# A minibinder against a Pseudomonas DUF3509 protein

A tyrosine, set in a loop just beyond the end of a strand, was the most distinctive residue of the site on this target, a DUF3509 domain-containing protein from Pseudomonas. The starting design, a 94-residue minibinder, gathered several side chains around it and paired a strand of its own with the target's.

Target sequence: MSTDPRQKIEHLIRLSAGTTGFQGRTVRLDNGHIALCTSTYNYSQDDETRHLVAERIALLWNLARSIPTDQLSQLALLPRPRT

Starting design: GPVTINLPDGVKVILFPGPGLLVVVLLSEDYKGVLVDSRLIKKTKTSRTFLILVEYIDKNGNKVLEKIRIRIDKKNPNKVTILSIKKSVKKKKQ

Predicted starting complex, target first:
């Protein structure tokens, strides 16, 4: 077993994520242990945009659920279409 | 770097200021805390002020709302000042 910190989060990557909080703008893992919310420094985002960003983050977590982070890092290195 | 704010009952708020945005993370033991909101409430030539809202259930079963105000320097986002932490308590029916 590796001492890699990414292996230490293995039980967390199995959890589903969802939206919660005011107008669904917070992302939270099912166990309630970890949640996050973001704000920009330059202007307040409108309410719909705040919600859609949280939904996208939760969706991405759920699509990658149970996939080790080092494997996701390798996938992110694949070529992307230019233009 | 990150700034940790310890609230009662195993609830922690961690602030990750970066270029252009603030990420707020709640860590909550025993599933007691909810990160309700984080929003920019004031912008000056030199700073940004954010309001962070956290709810949790205290040891007596009461719902508590913490209102955390912070200021982040525009030129150095690692310069974070905690302006206030104000608590309001809503008594829960037992």
């Amino acid at each position: 077993m590796s001492t890699d910190p990414r292996q230490k989060i293995e039980h967390l990557i199995r959890l589903s994520a969802g939206t919660t909080g005011f107008q669904g703008r917070t992302v939270r893992l099912d166990n309630g242990h970890i949640a996050l919310c973001t704000s920009t420094y330059n202007y307040s985002q409108d309410d719909e945009t705040r919600h859609l960003v949280a939904e996208r983050i939760a969706l991405l977590w759920n699509l990658a659920r149970s996939i080790p982070t080092d494997q996701l890092s390798q996938l992110a290195l694949l070529p992307r279409p230019r233009t | 770097g990150p700034v940790t704010i310890n609230l009662p009952d195993g609830v922690k708020v961690i602030l990750f200021p970066g270029p252009g945005l603030l990420v707020v993370v709640l860590l909550s033991e025993d599933y007691k805390g909810v990160l309700v909101d984080s929003r920019l409430i004031k912008k000056t030539k030199t700073s940004r002020t954010f309001l962070i809202l956290v709810e949790y259930i205290d040891k007596n079963g009461n719902k508590v709302l913490e209102k955390i105000r912070i200021r982040i320097d525009k030129k150095n986002p690692n310069k974070v000042t905690i302006l206030s932490i104000k608590k309001s308590v809503k008594k829960k029916k037992q």

All structures and all effects on binding described here came from computation, not experiment.

## The paired strand and its neighbours

The first candidate carried L22Q in the binder's third strand, where leucine made a backbone hydrogen bond with target S39. It ranked far worse than the starting design. The variant could not be placed reliably on the target, so contacts offered no explanation, although the nonpolar leucine may have helped keep the strand in shape.

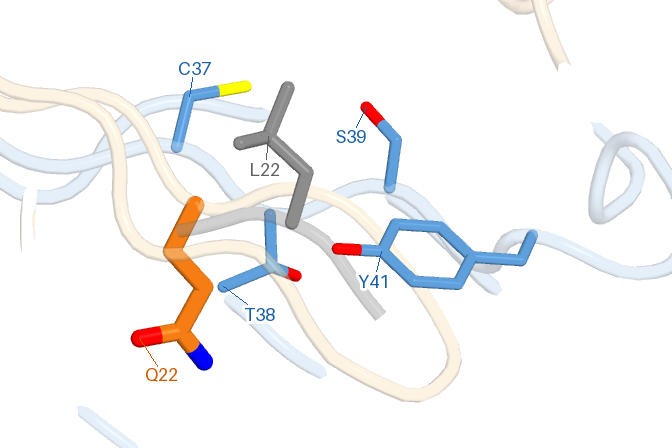
L22Q laid onto the earlier pose beside target C37, T38, S39 and Y41, with the old side chain gray, the new one orange and target residues blue. Here and below, any dashes link polar atoms that lie close in one sampled model; the text follows the consensus of the predictions, so the two can differ.

L35D altered the fourth strand, where leucine lay against target T26, A35, L36 and C37 and bonded to T26 through its backbone. The mutation was predicted to improve binding greatly, and this candidate became the working design. Aspartate contacted target G21, F22 and T26 and formed a salt bridge with R28, while the third strand's backbone bonds rearranged. Pairing with the arginine's positive charge probably contributed to the gain.

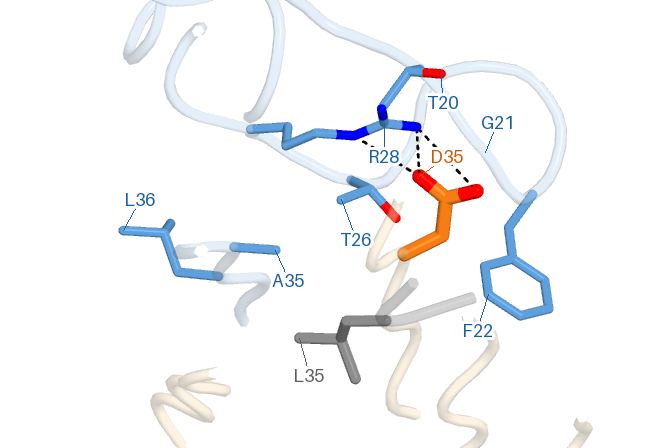
L35D among target T20, G21, F22, T26, R28, A35 and L36.

S38L replaced a serine that hydrogen-bonded to target S39 and, through its backbone, to R50. The candidate ranked worse. Leucine kept the backbone bond and touched target T38 and S39, but the serine's own bond disappeared, as did packing between binder D37 and target R25. Leucine may have been too long for this space.

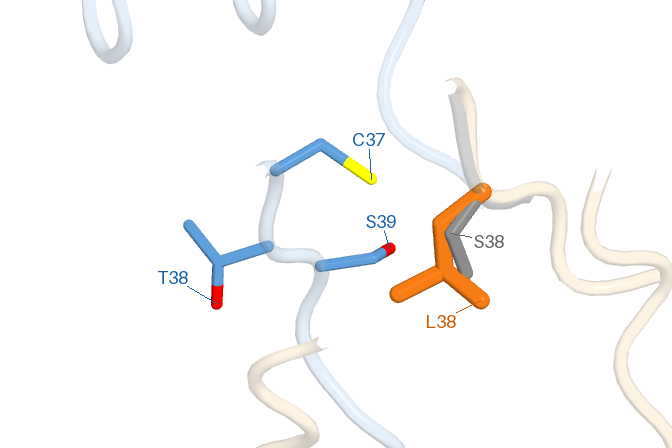
S38L beside target C37, T38 and S39.

G33N and D37V were introduced together. The glycine had shared a backbone bond with target G32, while the aspartate touched target F22 and formed salt bridges with R25 and R50. The pair was predicted to impair binding. Asparagine added a backbone bond to target R28, and valine retained the packing but neither salt bridge. The lost charge was the likeliest cause, though neither mutation was tested alone.

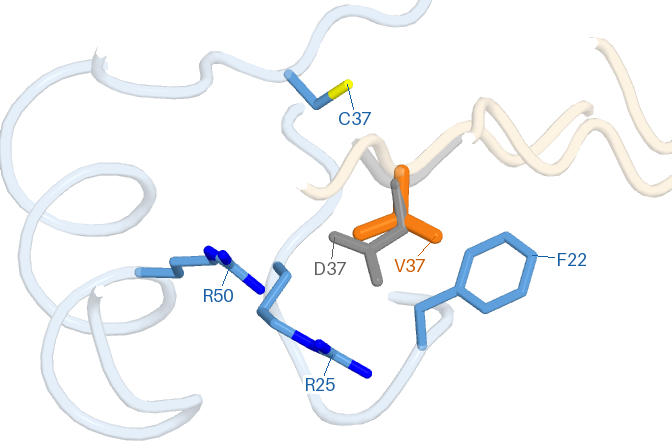
D37V with target F22, R25, C37 and R50.

Another candidate combined L21K, at a residue backbone-bonded to target S39, with E55Q, at one resting on target F22. It ranked worse than the working design. Glutamine kept its contact, whereas lysine only grazed target S39, T40 and Y41, and the strand pairing shifted. A charge may have been unwelcome at binder position 21, but the effect of neutralizing E55 could not be separated from it.

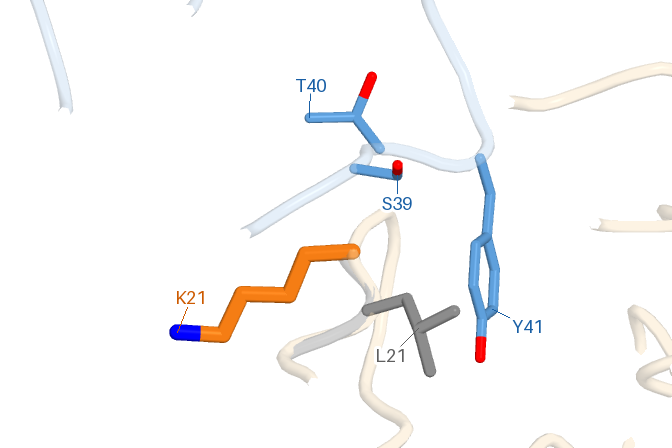
L21K near target S39, T40 and Y41.

V34P and L53D changed a loop valine, which touched target A35 and was backbone-bonded to R28, and a leucine lying against target F22. This candidate ranked better, and both mutations were carried forward. Proline kept the bond but left target A35, and aspartate stayed against F22. Binder G20 gained a backbone bond with target Y41, and binder L21 traded its backbone bond for packing on target T38 and T40. Proline might have stiffened the loop leading into binder D35, although the credit could belong to either mutation.

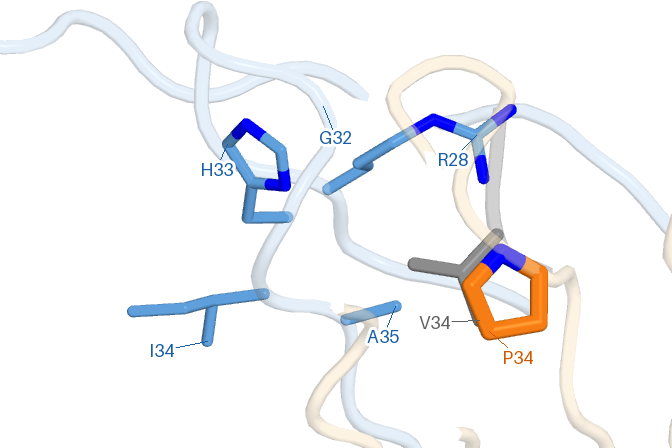
V34P with target R28, G32, H33, I34 and A35.

## Along the strand and at the margins

L21F put an aromatic ring in place of the leucine that now lay on target T38 and T40. The ranking hardly moved, and leucine was retained. Phenylalanine only brushed target S39, T40 and Y41, suggesting that the leucine's packing was dispensable.

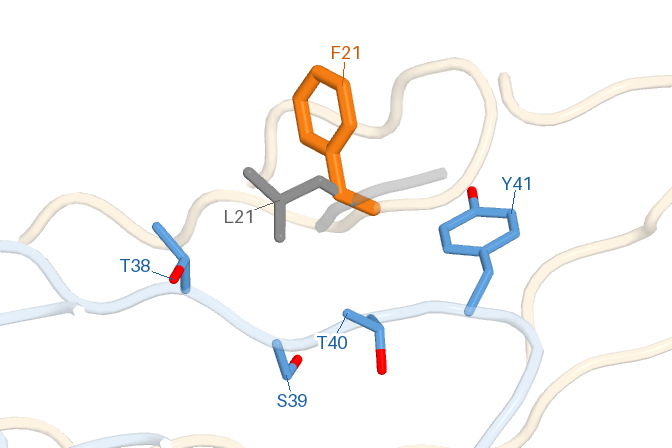
L21F beside target T38, S39, T40 and Y41.

In the sixth strand, D73M replaced an aspartate that scarcely reached target Y41. Predicted binding was about the same, and the mutation was not kept. Methionine found no lasting contact, as might be expected at the edge of the site.

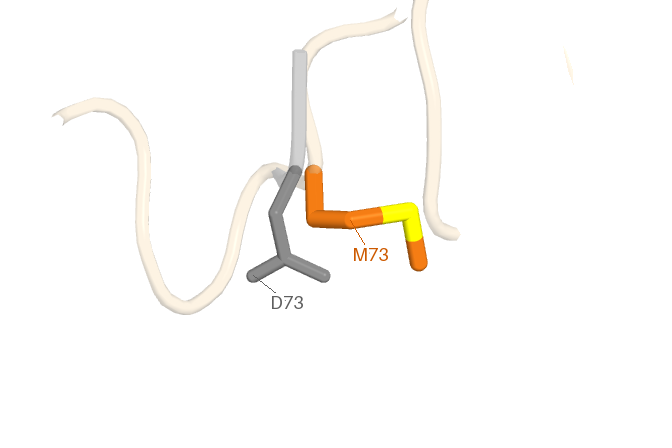
D73M, with no target residue close enough to be drawn.

Binder L27 rested on target I34 before the mutation L27M. This candidate ranked level with the working design, which stayed in place. Methionine lay against target H33 and shared a backbone bond with it, while contacts further along the strand were exchanged. The gains and losses may have offset one another.

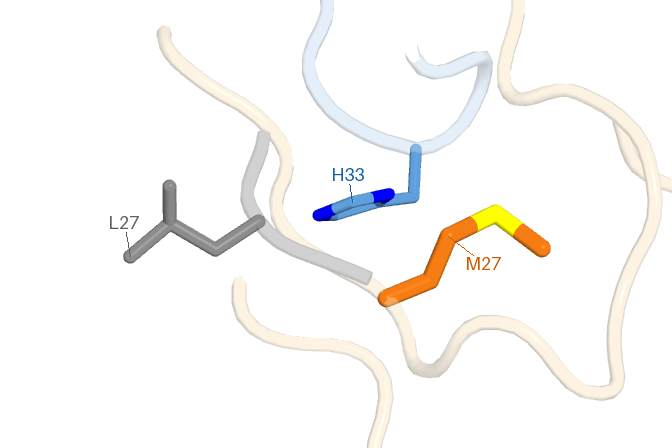
L27M beside target H33, with the old binder laid onto the new pose.

V25R placed a long, charged side chain where valine had made only glancing contact with target I34, A35 and L36. It was predicted to impair binding. Arginine reached target L36, but binder L21, V23 and L27 lost their packing on target T40, T38 and I34, respectively. Accommodating it probably disturbed the rest of the strand.

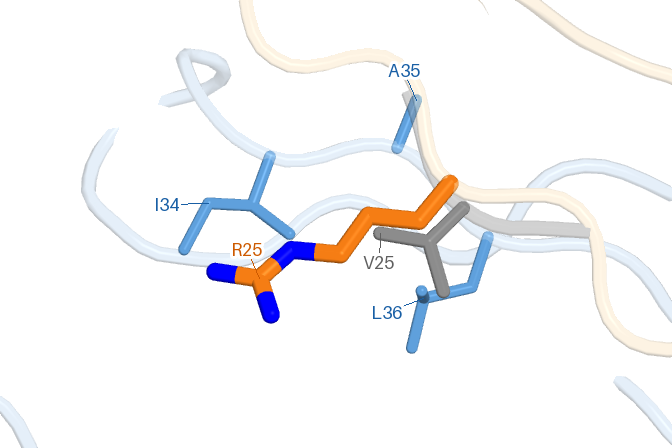
V25R with target I34, A35 and L36.

Y31T shortened a loop residue that leaned on target H33. The result was essentially a tie, and tyrosine stayed. Threonine hardly reached the histidine, so the aromatic contact appeared to contribute little.

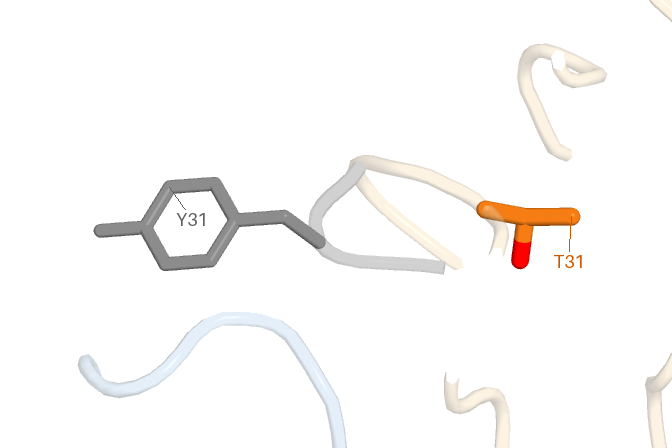
Y31T, with the old binder laid onto the new pose and no target residue near enough to draw.

## Around the target's central strand and tyrosine loop

V36S was paired with R48F. The valine had contacted target A35, L36 and C37, with a backbone bond to T26, while the arginine lay against target Y41 and hydrogen-bonded to its backbone and to N42. The candidate ranked about the same and was not adopted. Serine kept only the backbone bond, and phenylalanine only the packing. New backbone bonds, from binder G18 and L21 to target Y41 and from binder K43 to target Y43, may have compensated.

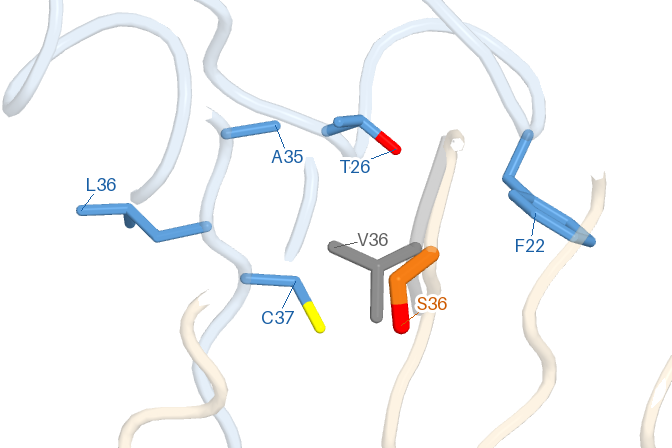
V36S among target F22, T26, A35, L36 and C37.

S38V revisited the serine bonded to target S39 and R50. The mutation was predicted to improve binding and entered the working design. Valine preserved the backbone bond to target R50 and settled against C37, T38 and S39, while binder L40 moved its backbone bond from target S44 to S39. Compact, beta-branched and well suited to strands, valine probably fitted a space that the longer leucine had strained.

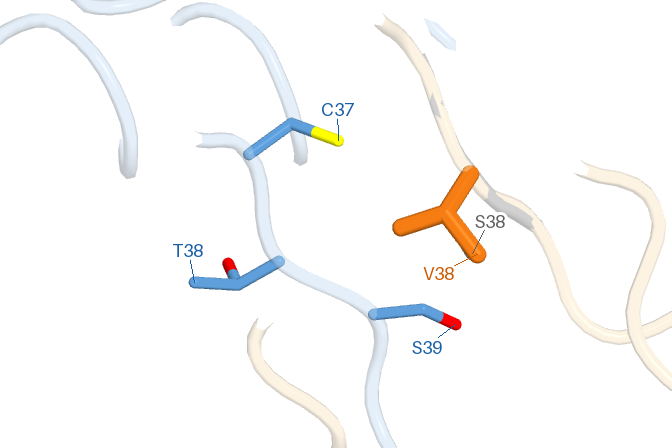
S38V beside target C37, T38 and S39.

P19N exchanged a loop proline that lay just within reach of target Y41 and N42. No appreciable change in binding was predicted, so proline remained. Asparagine merely skimmed target Y41, and binder L21 lost its contact with target T38, apparently at little cost.

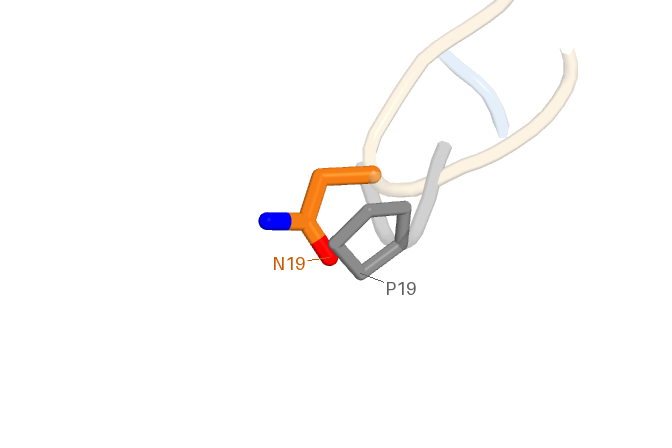
P19N, with no target residue within drawing distance.

V24R altered the middle of the paired strand, where valine shared a backbone bond with target C37. It ranked far worse. Arginine touched target L36, but the bond was gone, along with those from binder G20 and L22 to target Y41 and S39. The bulky, charged side chain seemed to have pulled much of the strand out of its pairing.

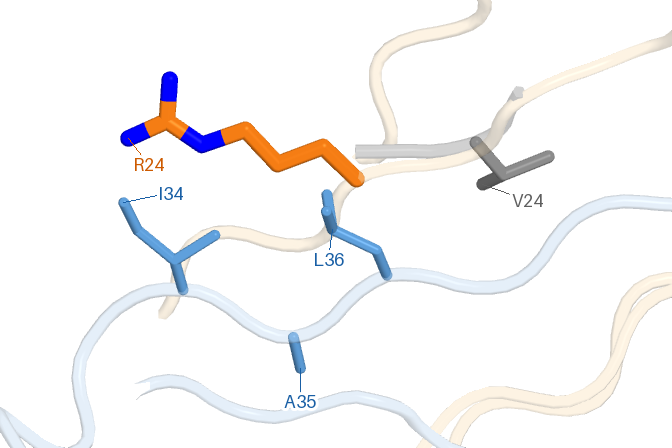
V24R near target I34, A35 and L36, with the old binder laid onto the new pose.

L26I substituted an isomer for the leucine whose backbone paired with target A35. The candidate ranked alongside the working design and did not replace it. Isoleucine preserved the bond and added packing on the same alanine, suggesting that the backbone pairing mattered more than the extra contact.

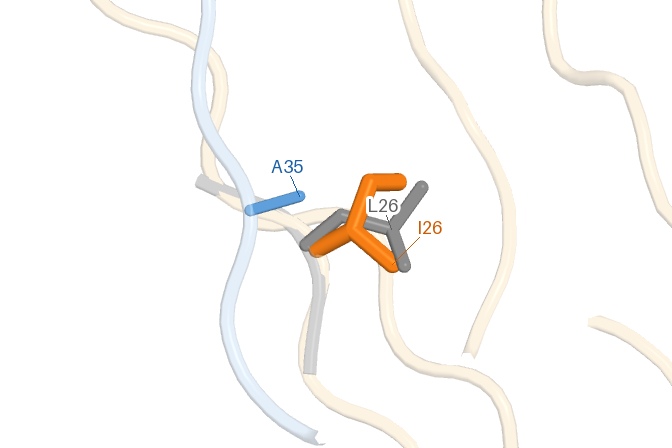
L26I beside target A35.

F50Y added a hydroxyl to the fifth-strand ring that lay against target S39 and Y41. It was predicted to impair binding severely. The new tyrosine still touched target S39 but no longer packed against Y41. Perhaps the hydroxyl lacked room or a hydrogen-bonding partner and so displaced the ring.

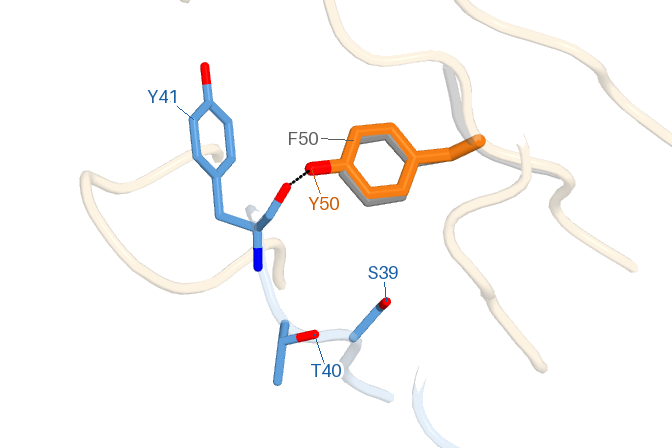
F50Y with target S39, T40 and Y41.

## The interface as a whole

The best design carried V34P, L35D, S38V and L53D. It ranked far better than the starting design, and its interface was predicted with confidence.

Final design: GPVTINLPDGVKVILFPGPGLLVVVLLSEDYKGPDVDVRLIKKTKTSRTFLIDVEYIDKNGNKVLEKIRIRIDKKNPNKVTILSIKKSVKKKKQ

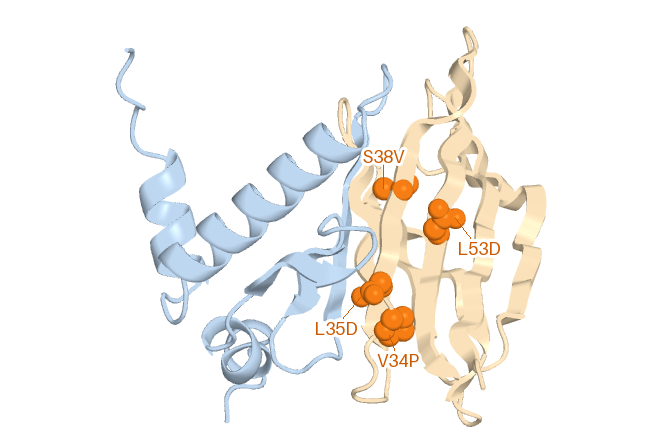
The whole final complex, with the target pale blue, the binder pale orange and side chains that differ from the start shown as orange spheres.

The predictions favored a binder whose G20, L22, V24, L26 and S28 paired backbone to backbone with target Y41, S39, C37, A35 and H33. Nonpolar side chains suited binder positions 21 to 27, whereas candidates with glutamine at 22, arginine at 24 or 25, or lysine at 21 (tested only with E55Q) ranked lower.

Beside that strand, the predictions favored aspartate at binder position 35, facing target R28, and probably at 37, between target R25 and R50. Binder position 38 did best with a compact valine, and position 50 with phenylalanine against target Y41, so leucine at the former and tyrosine at the latter were changes to avoid. Binder P34 and D53 were supported only as a pair, while positions 19, 31 and 73 tolerated the substitutions tried without predicted gain.